An aspartate sits among alanines and a valine on a helix of the target, a DUF4286 domain-containing protein, placing a charge amid small nonpolar side chains. A nanobody is modelled against this helix and the loop that follows it. All structures and outcomes here come from computation, and none from measurement.

Target sequence: MDVIAYEVNLFVQQAILDEYRPWLDAHVRAMCALPGFLGAEWFERSDPAAADDEVVFCVHYRLTDEAALADYFRDHAAHMRADGVARFGDRFRADRRVLRSLARY

Starting nanobody: EVQLVESGGGLVQPGGSLTLSCAASGFTDDKIVYAWYRQAPGKKRELVAGVTFEGKAYYMDSVKGRFTISRDNAKNSVYLQMNSLRAEDTAVYYCAAFDPEGGDRLYWGQGTLVTVSS

Here is the predicted structure of the unmutated complex.
Amino acid sequence: MDVIAYEVNLFVQQAILDEYRPWLDAHVRAMCALPGFLGAEWFERSDPAAADDEVVFCVHYRLTDEAALADYFRDHAAHMRADGVARFGDRFRADRRVLRSLARY
Amino acid sequence: EVQLVESGGGLVQPGGSLTLSCAASGFTDDKIVYAWYRQAPGKKRELVAGVTFEGKAYYMDSVKGRFTISRDNAKNSVYLQMNSLRAEDTAVYYCAAFDPEGGDRLYWGQGTLVTVSS
């Protein structure tokens, strides 16, 4: 079973956190409503430590397979990414990884 | 190469209006996010307004109701209509662009000076 983890690391300036947190909650819920998404978990990274003026969030999205993730990139990713950039500008940045599940213990 | 060229800055009286323009070139797709930033002397650069490729606009609180960001995709241009200008709006205004399908870097224009003074 080749479940895909789509990992999004978000480096968010402290100054925007009060606005960003509710926005990210709504954004993650919207992502999880898209075809092929099985759910997500939102983490705050404690180690390695964030820079003094930032918080690092990590969202792990689970998708059914690589085809579902490809469909997301083709059909939805530009829209989903554009909203955050238009609203928050350079006050955050993102780093993304794609992981294939090999086993669960 | 990506280029952003601003125009329309100048001297304007308090309460006046001004329209800034930004011509974009060098992008390989049409799903670009545009924004206007400003930087007053001795201040940090701040986001003034942003607009998605679908036309959804966001504004900083102090300019809501006075400024309007818009885009003309046929001309690859973005605009900032500034009404009811105040002295605190005096700044260099920068056009910025972001490709949501590309990297995480904003592209910047050279800036256009807006001075609000009697």

Numbering runs sequentially along each chain, without an antibody scheme. Each step changes the incumbent, the best nanobody so far, and is judged against it. Changed residues always belong to the binder, and the residues they touch belong to the target.

## Step 1: Pro100

Problem: Pro100 in CDR3 rests against target Ala78 and Ala82 and makes a backbone hydrogen bond to Arg81. What does leucine in place of Pro100 do?

Solution: It is predicted to impair binding greatly, and the starting design stays. No reliable pose emerges. Proline's rigidity may help shape this particular version of the loop.

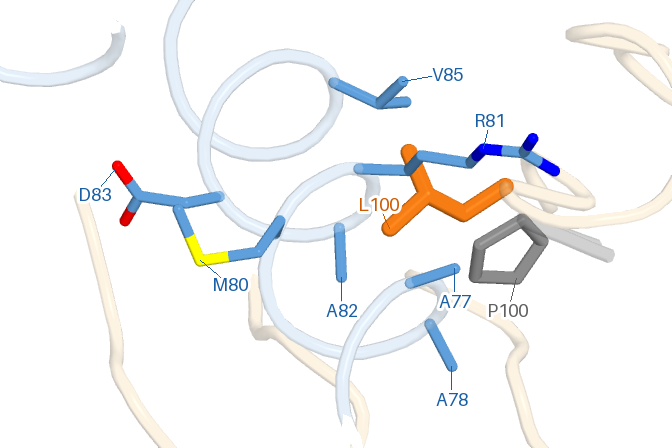
Leucine (orange) in place of Pro100 (gray), overlaid on the earlier pose, with target residues including Ala78, Arg81 and Ala82 in blue. Here and below, any dashes link polar atoms that lie close in one sampled model; the text counts only contacts that most of the models share.

## Step 2: Tyr58

Problem: Tyr58 in CDR2 hydrogen-bonds to target Asp83 and lies against Ala86 and Arg87. How does leucine in place of Tyr58 fare?

Solution: Predicted binding is severely impaired, and the nanobody's placement becomes uncertain. Leucine has neither the hydroxyl nor the flat ring, which probably work together here.

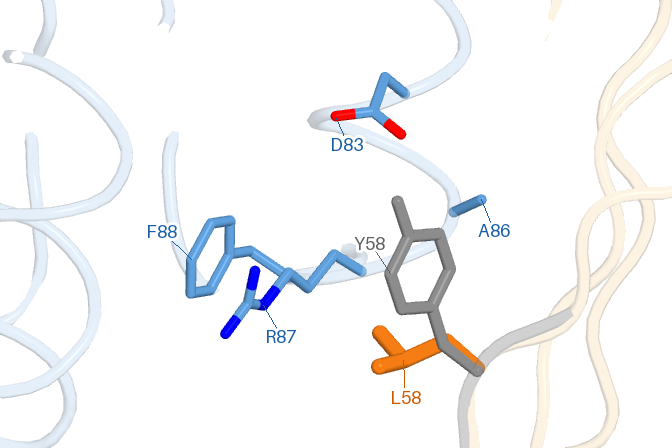
Leucine in place of Tyr58, overlaid near target Asp83, Ala86 and Arg87.

## Step 3: Phe53 and Tyr58

Problem: Phe53 in CDR2 covers target Ala78, His79 and Ala82, while Tyr58 bonds to Asp83. What follows from leucine in place of Phe53 and threonine in place of Tyr58?

Solution: The pair is predicted to impair binding sharply, leaving no dependable pose. Threonine's hydroxyl may fall short of Asp83, though either change could be responsible.

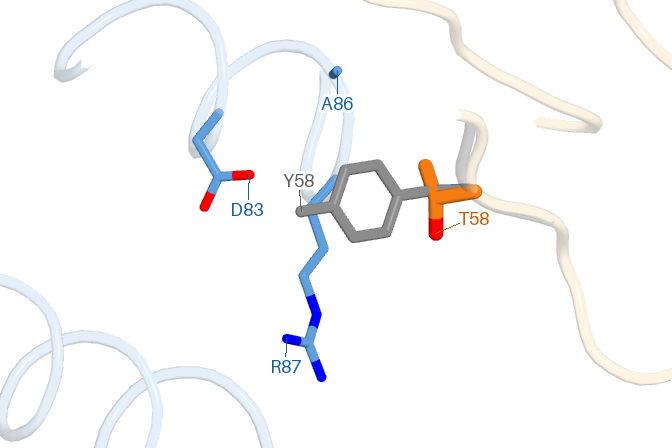
Threonine in place of Tyr58, overlaid near target Asp83, Ala86 and Arg87.

## Step 4: Glu54, Tyr58 and Glu101

Problem: Glu54 hydrogen-bonds to target His79 and Tyr58 to Asp83, while Glu101 touches Ala78. What about methionine in place of Glu54, arginine in place of Tyr58 and proline in place of Glu101?

Solution: A large impairment of binding is predicted. The complex cannot be modelled reliably, but removing both hydrogen-bonding CDR2 side chains is a plausible cause.

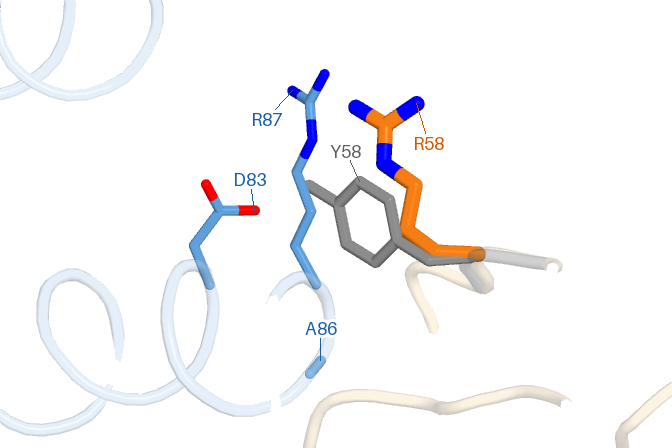
Arginine in place of Tyr58, overlaid beside target Asp83 and Arg87.

## Step 5: Tyr58

Problem: Tyr58 meets both acidic Asp83 and basic Arg87 on the target. What happens with glutamate in place of Tyr58?

Solution: Modelled binding is greatly impaired, with no settled pose. A charged glutamate cannot donate tyrosine's hydrogen bond and probably repels Asp83.

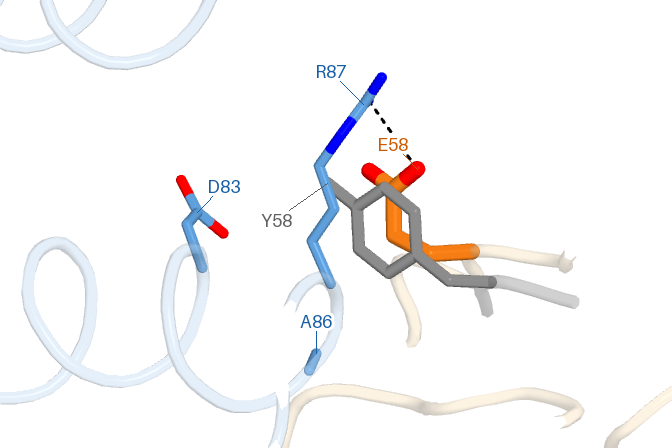
Glutamate in place of Tyr58, with target Asp83, Ala86 and Arg87.

## Step 6: Gly50, Phe53 and Tyr58

Problem: Gly50 grazes target Ala86, while Phe53 and Tyr58 lay their rings along the helix. What comes of alanine in place of Gly50 and methionine in place of both Phe53 and Tyr58?

Solution: Together they are predicted to impair binding heavily. The new contacts are uncertain, but flexible methionines may be poor substitutes for these rigid rings.

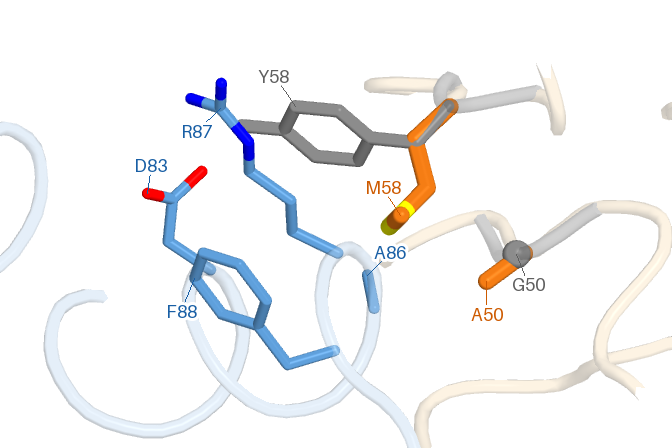
Methionine in place of Tyr58 and alanine in place of Gly50, overlaid near target Asp83 and Ala86.

## Step 7: Phe98 and Glu101

Problem: In CDR3, Phe98 contacts target Val85 and Glu101 contacts Ala78. What do methionine in place of Phe98 and aspartate in place of Glu101 do?

Solution: They are predicted to improve binding, and both enter the incumbent. Met98 keeps the Val85 contact, and Asp101 forms a salt bridge with target Arg81. Binder Pro100 now leans on Arg81, while Leu106 eases away from target Asp90. The shorter acid may position its charge better, though neither change is tested alone.

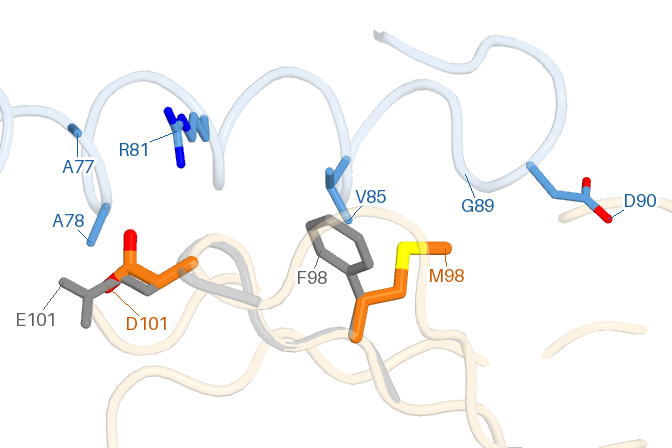
Aspartate in place of Glu101 and methionine in place of Phe98, with target Arg81 and Val85.

## Step 8: Tyr58

Problem: Tyr58 still bonds to target Asp83 and nestles against Asp83, Ala86 and Arg87. How does tryptophan in place of Tyr58 compare?

Solution: Computed binding is badly impaired, and no trustworthy pose results. Aromatic character alone seems insufficient, perhaps because the larger indole holds its hydrogen-bond donor in a different position.

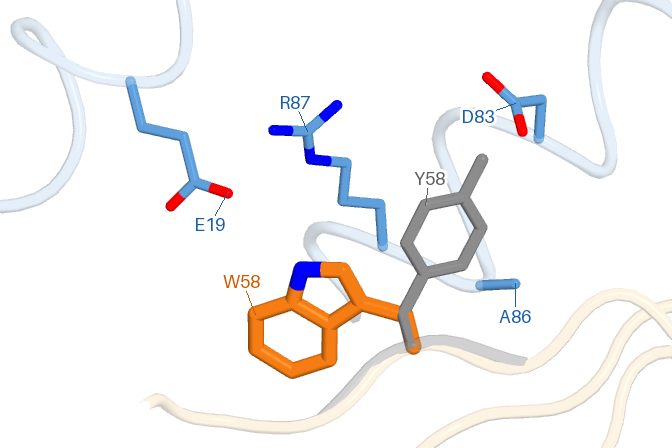
Tryptophan in place of Tyr58, overlaid near target Glu19, Asp83 and Arg87.

## Step 9: Lys31, Thr52 and Tyr58

Problem: Lys31 in CDR1 brushes target Ala78, Thr52 contacts Ala82, and Tyr58 bonds to Asp83. What about aspartate in place of Lys31, serine in place of Thr52 and leucine in place of Tyr58?

Solution: The set is predicted to impair binding severely, leaving the pose unclear. Leu58 was damaging alone in step 2 and may suffice to explain this.

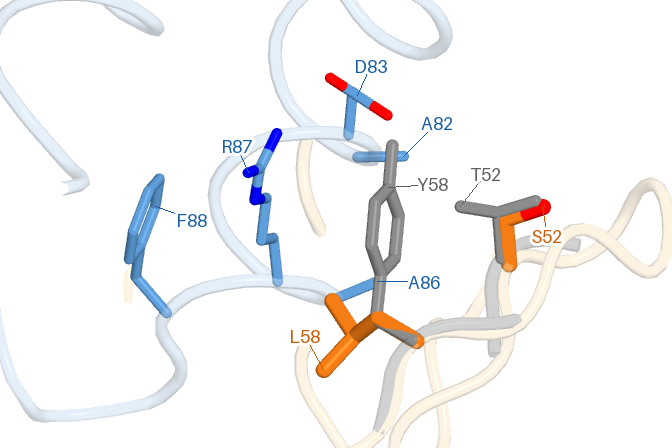
Leucine in place of Tyr58 and serine in place of Thr52, overlaid near target Ala82 and Asp83.

## Step 10: Gly50, Thr52 and Met98

Problem: Gly50 skims target Ala86, Thr52 meets Ala82, and Met98 meets Val85. What follows from phenylalanine in place of Gly50, isoleucine in place of Thr52 and serine in place of Met98?

Solution: Binding is expected to be greatly impaired. There is no firm model to inspect, but added bulk may crowd the helix while serine leaves Val85 less covered.

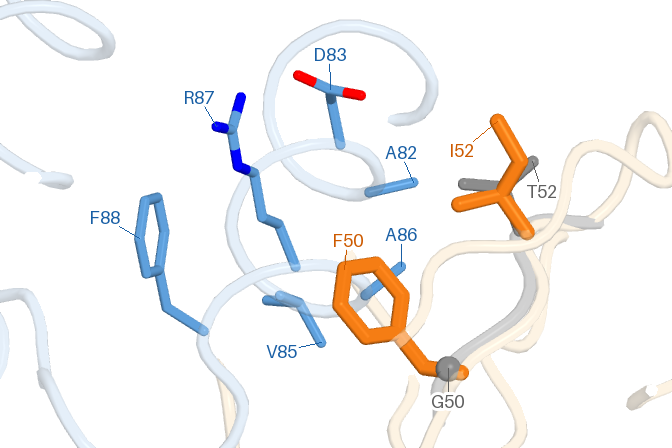
Phenylalanine in place of Gly50 and isoleucine in place of Thr52, overlaid near target Ala82 and Ala86.

## Step 11: Thr52, Glu54 and Pro100

Problem: Thr52 touches target Ala82, Glu54 bonds to His79, and Pro100 contacts Arg81 and Ala82. How do glutamate in place of Thr52, lysine in place of Glu54 and methionine in place of Pro100 fare?

Solution: They sharply impair predicted binding and give no convincing pose. Burying a charge against Ala82 could be costly, as could losing the bond to His79.

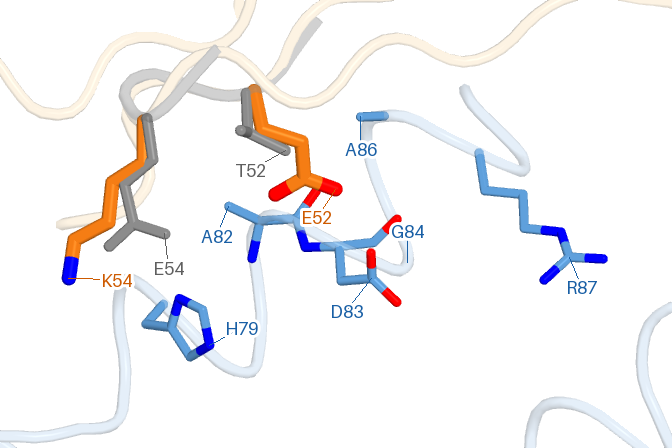
Glutamate in place of Thr52 and lysine in place of Glu54, overlaid near target His79, Ala82 and Asp83.

## Step 12: Gly50 and Phe53

Problem: Gly50 lightly touches target Ala86, and Phe53 spans Ala78, His79 and Ala82. What happens with glutamate in place of Gly50 and leucine in place of Phe53?

Solution: The prediction is heavily impaired binding, with an uncertain interface. Glutamate may lack room, and leucine may cover less of the helix, but their effects cannot be separated.

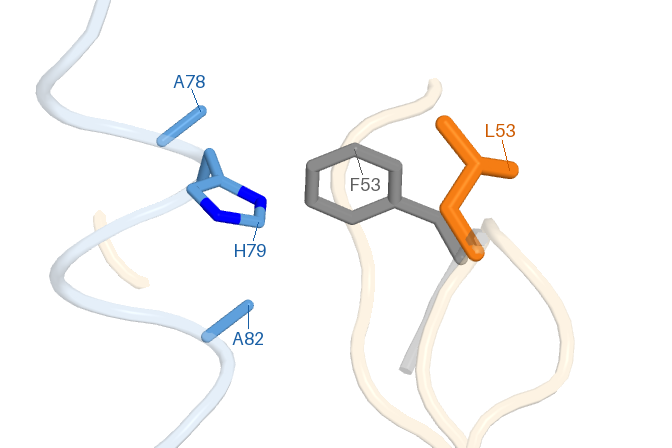
Leucine in place of Phe53, overlaid near target Ala78, His79 and Ala82.

## Step 13: Lys31, Phe53 and Met98

Problem: Lys31 grazes target Ala78, which Phe53 also contacts, and Met98 rests on Val85. What about arginine in place of Lys31, leucine in place of Phe53 and aspartate in place of Met98?

Solution: This combination is predicted to impair binding greatly, and its pose is unreliable. An acid facing nonpolar Val85 is one suspect, and the missing Phe53 ring is another.

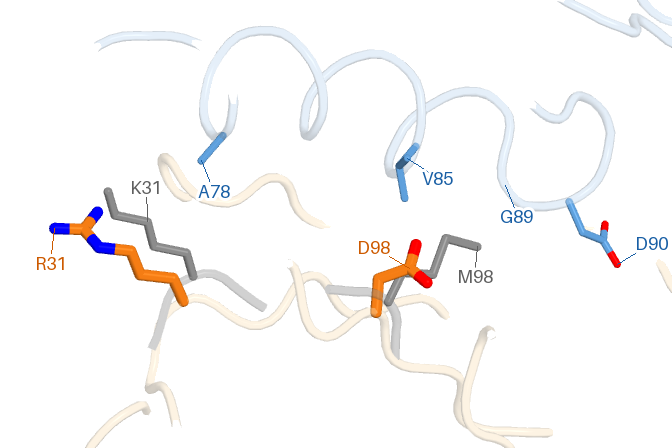
Aspartate in place of Met98 and arginine in place of Lys31, overlaid near target Ala78 and Val85.

## Step 14: Glu54, Tyr58 and Asp104

Problem: Glu54 and Tyr58 bond to target His79 and Asp83 respectively, while Asp104 just reaches Ala94. What comes of arginine in place of Glu54, lysine in place of Tyr58 and tyrosine in place of Asp104?

Solution: Modelled binding is severely impaired, with no clear placement. Lysine could in principle pair with Asp83, but that apparently cannot offset what these changes remove.

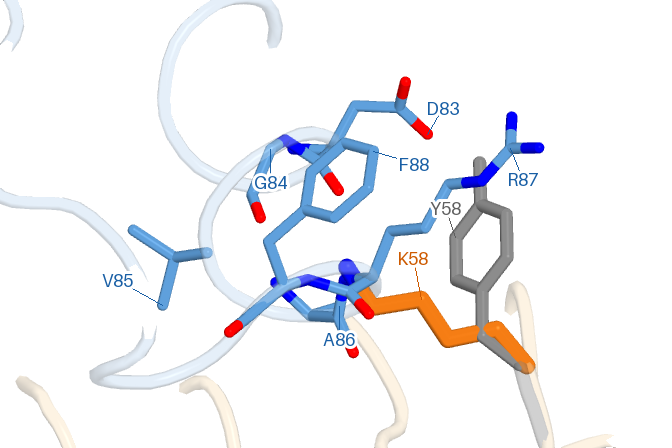
Lysine in place of Tyr58, overlaid near target Asp83, Ala86 and Arg87.

## Step 15: Gly50, Phe53 and Tyr58

Problem: Gly50 borders target Ala86, Phe53 covers Ala78 and Ala82, and Tyr58 bonds to Asp83. What do phenylalanine in place of Gly50 and arginine in place of both Phe53 and Tyr58 do?

Solution: They are predicted to impair binding strongly, and no credible pose emerges. Extra bulk and long charged chains probably fit poorly against these alanines.

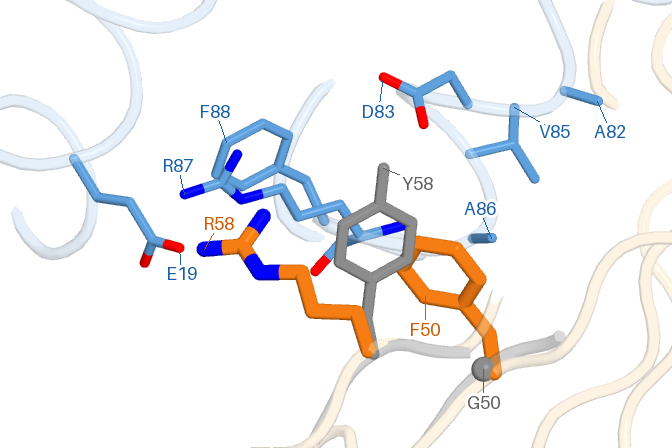
Arginine in place of Tyr58 and phenylalanine in place of Gly50, overlaid near target Asp83, Ala86 and Arg87.

## Step 16: Leu106

Problem: Leu106 in CDR3 makes only glancing contact with target Asp90. What happens with tryptophan in place of Leu106?

Solution: It is predicted to improve binding greatly and joins the incumbent. Trp106 lies across target Val85, Gly89 and Asp90. Binder Tyr37 gains a hydrogen bond to Asp90, and Asp104 now touches target Arg93. The broad indole probably fills space where the helix gives way to the loop.

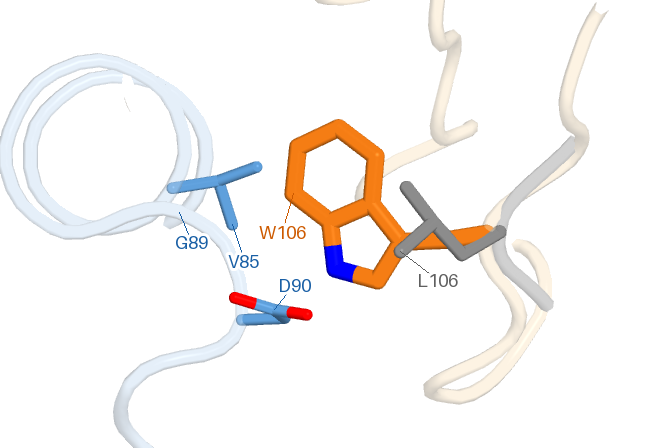
Tryptophan in place of Leu106, with target Val85, Gly89 and Asp90.

## Step 17: Asp101, Asp104 and Trp106

Problem: Asp101 pairs with target Arg81, Asp104 touches Arg93 and bonds to the Ala94 backbone, and Trp106 covers Val85, Gly89 and Asp90. How do leucine in place of Asp101, tyrosine in place of Asp104 and threonine in place of Trp106 fare?

Solution: Predicted binding is greatly impaired. Leu101 contacts target Ala77, Ala78 and Arg81, and Tyr104 reaches Val85, Phe92 and Ala94 and hydrogen-bonds to Arg96. Thr106, however, scarcely meets Asp90. The new contacts seemingly cannot repay the lost indole and salt bridge.

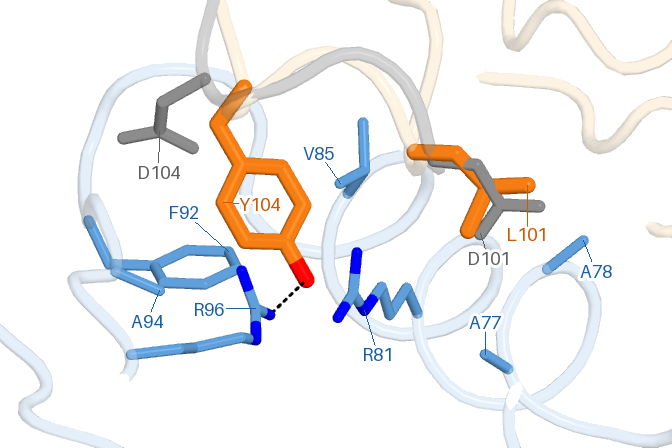
Tyrosine in place of Asp104 and leucine in place of Asp101, with target Arg81, Phe92 and Arg96.

## Step 18: Asp29, Met98 and Pro100

Problem: Asp29 in CDR1 has no lasting target contact, Met98 touches Val85, and Pro100 rests on Arg81 and Ala82. What about serine in place of Asp29, phenylalanine in place of Met98 and leucine in place of Pro100?

Solution: Binding is predicted to improve, and all three carry forward. Phe98 keeps the Val85 contact, while Leu100 retains proline's partners and makes a backbone hydrogen bond to Arg81. Binder Asp101 loses its salt bridge and its contact with target Ala78, but Asp104 forms bridges to target Arg81 and Arg96, and Lys31 settles against Ala78. This rearrangement may explain the gain. Since Leu100 was harmful in step 1, its effect appears to depend on the surrounding sequence.

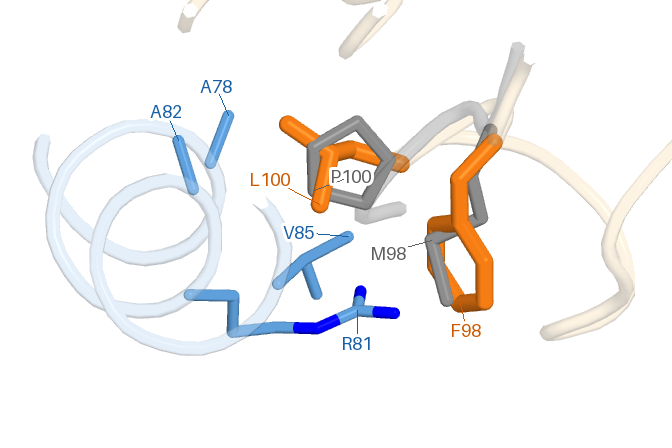
Leucine in place of Pro100 and phenylalanine in place of Met98, with target Arg81, Ala82 and Val85.

## Step 19: Ile32, Phe98 and Trp106

Problem: Ile32 has no consistent target partner, Phe98 contacts Val85, and Trp106 spans Val85, Gly89 and Asp90. What follows from valine in place of Ile32, arginine in place of Phe98 and phenylalanine in place of Trp106?

Solution: They are predicted to impair binding, so the incumbent stays. Arg98 and Phe106 keep the same partners, and Val32 has none, so their contacts do not explain the result. The cost may be indirect: target Arg81 loses its bonds to binder Leu100 and Asp104, and binder Phe53 slips off target His79.

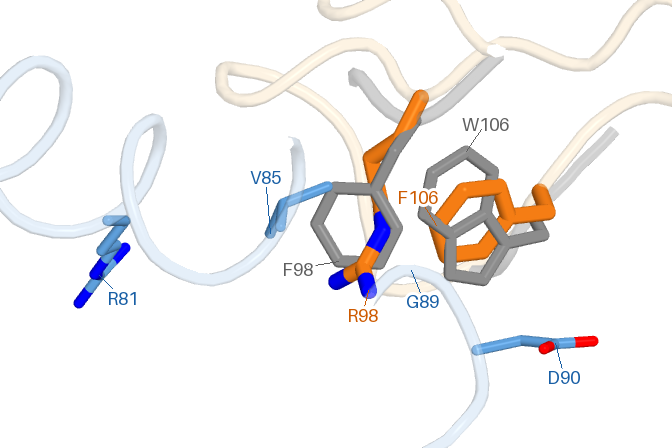
Phenylalanine in place of Trp106 and arginine in place of Phe98, with target Arg81, Val85 and Asp90.

## What the target wants

The best design comes from step 18, with a confidently modelled interface and greatly improved predicted binding over the start. It differs from the start by Ser29, Leu100, Asp101 and Trp106.

Final nanobody: EVQLVESGGGLVQPGGSLTLSCAASGFTSDKIVYAWYRQAPGKKRELVAGVTFEGKAYYMDSVKGRFTISRDNAKNSVYLQMNSLRAEDTAVYYCAAFDLDGGDRWYWGQGTLVTVSS

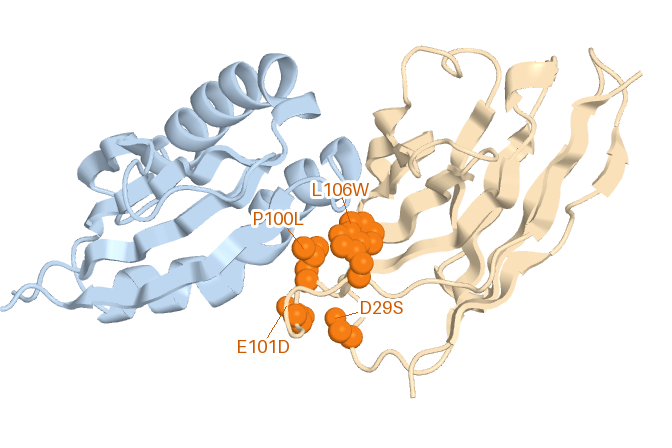
The final complex, with the target pale blue, the binder pale orange and side chains that differ from the start as orange spheres.

Along the helix, the predictions favor tyrosine at binder position 58, offering a hydrogen bond to target Asp83 and a ring against Ala86 and Arg87. Around it, binder Lys56 pairs with Asp83, Glu54 bonds to target His79, and Val33, Thr52 and Phe53 cover the helix's alanines.

Where the helix ends, they favor a large aromatic side chain, Trp106, and a nonpolar phenylalanine or methionine at position 98 against target Val85. Framework residues Tyr37, Arg45 and Trp108 also engage target Asp90. A CDR3 acid within reach of target Arg81 accompanies every improvement, with Asp104 filling that role in the final design. Position 100 takes proline or, in a suitable context, leucine.

The predictions argue most directly against replacing Tyr58. They also discourage enlarging Gly50, altering Thr52, Phe53 or Glu54, putting polar or charged residues at position 98, and shrinking Trp106, although these cautions rest largely on changes made in combination.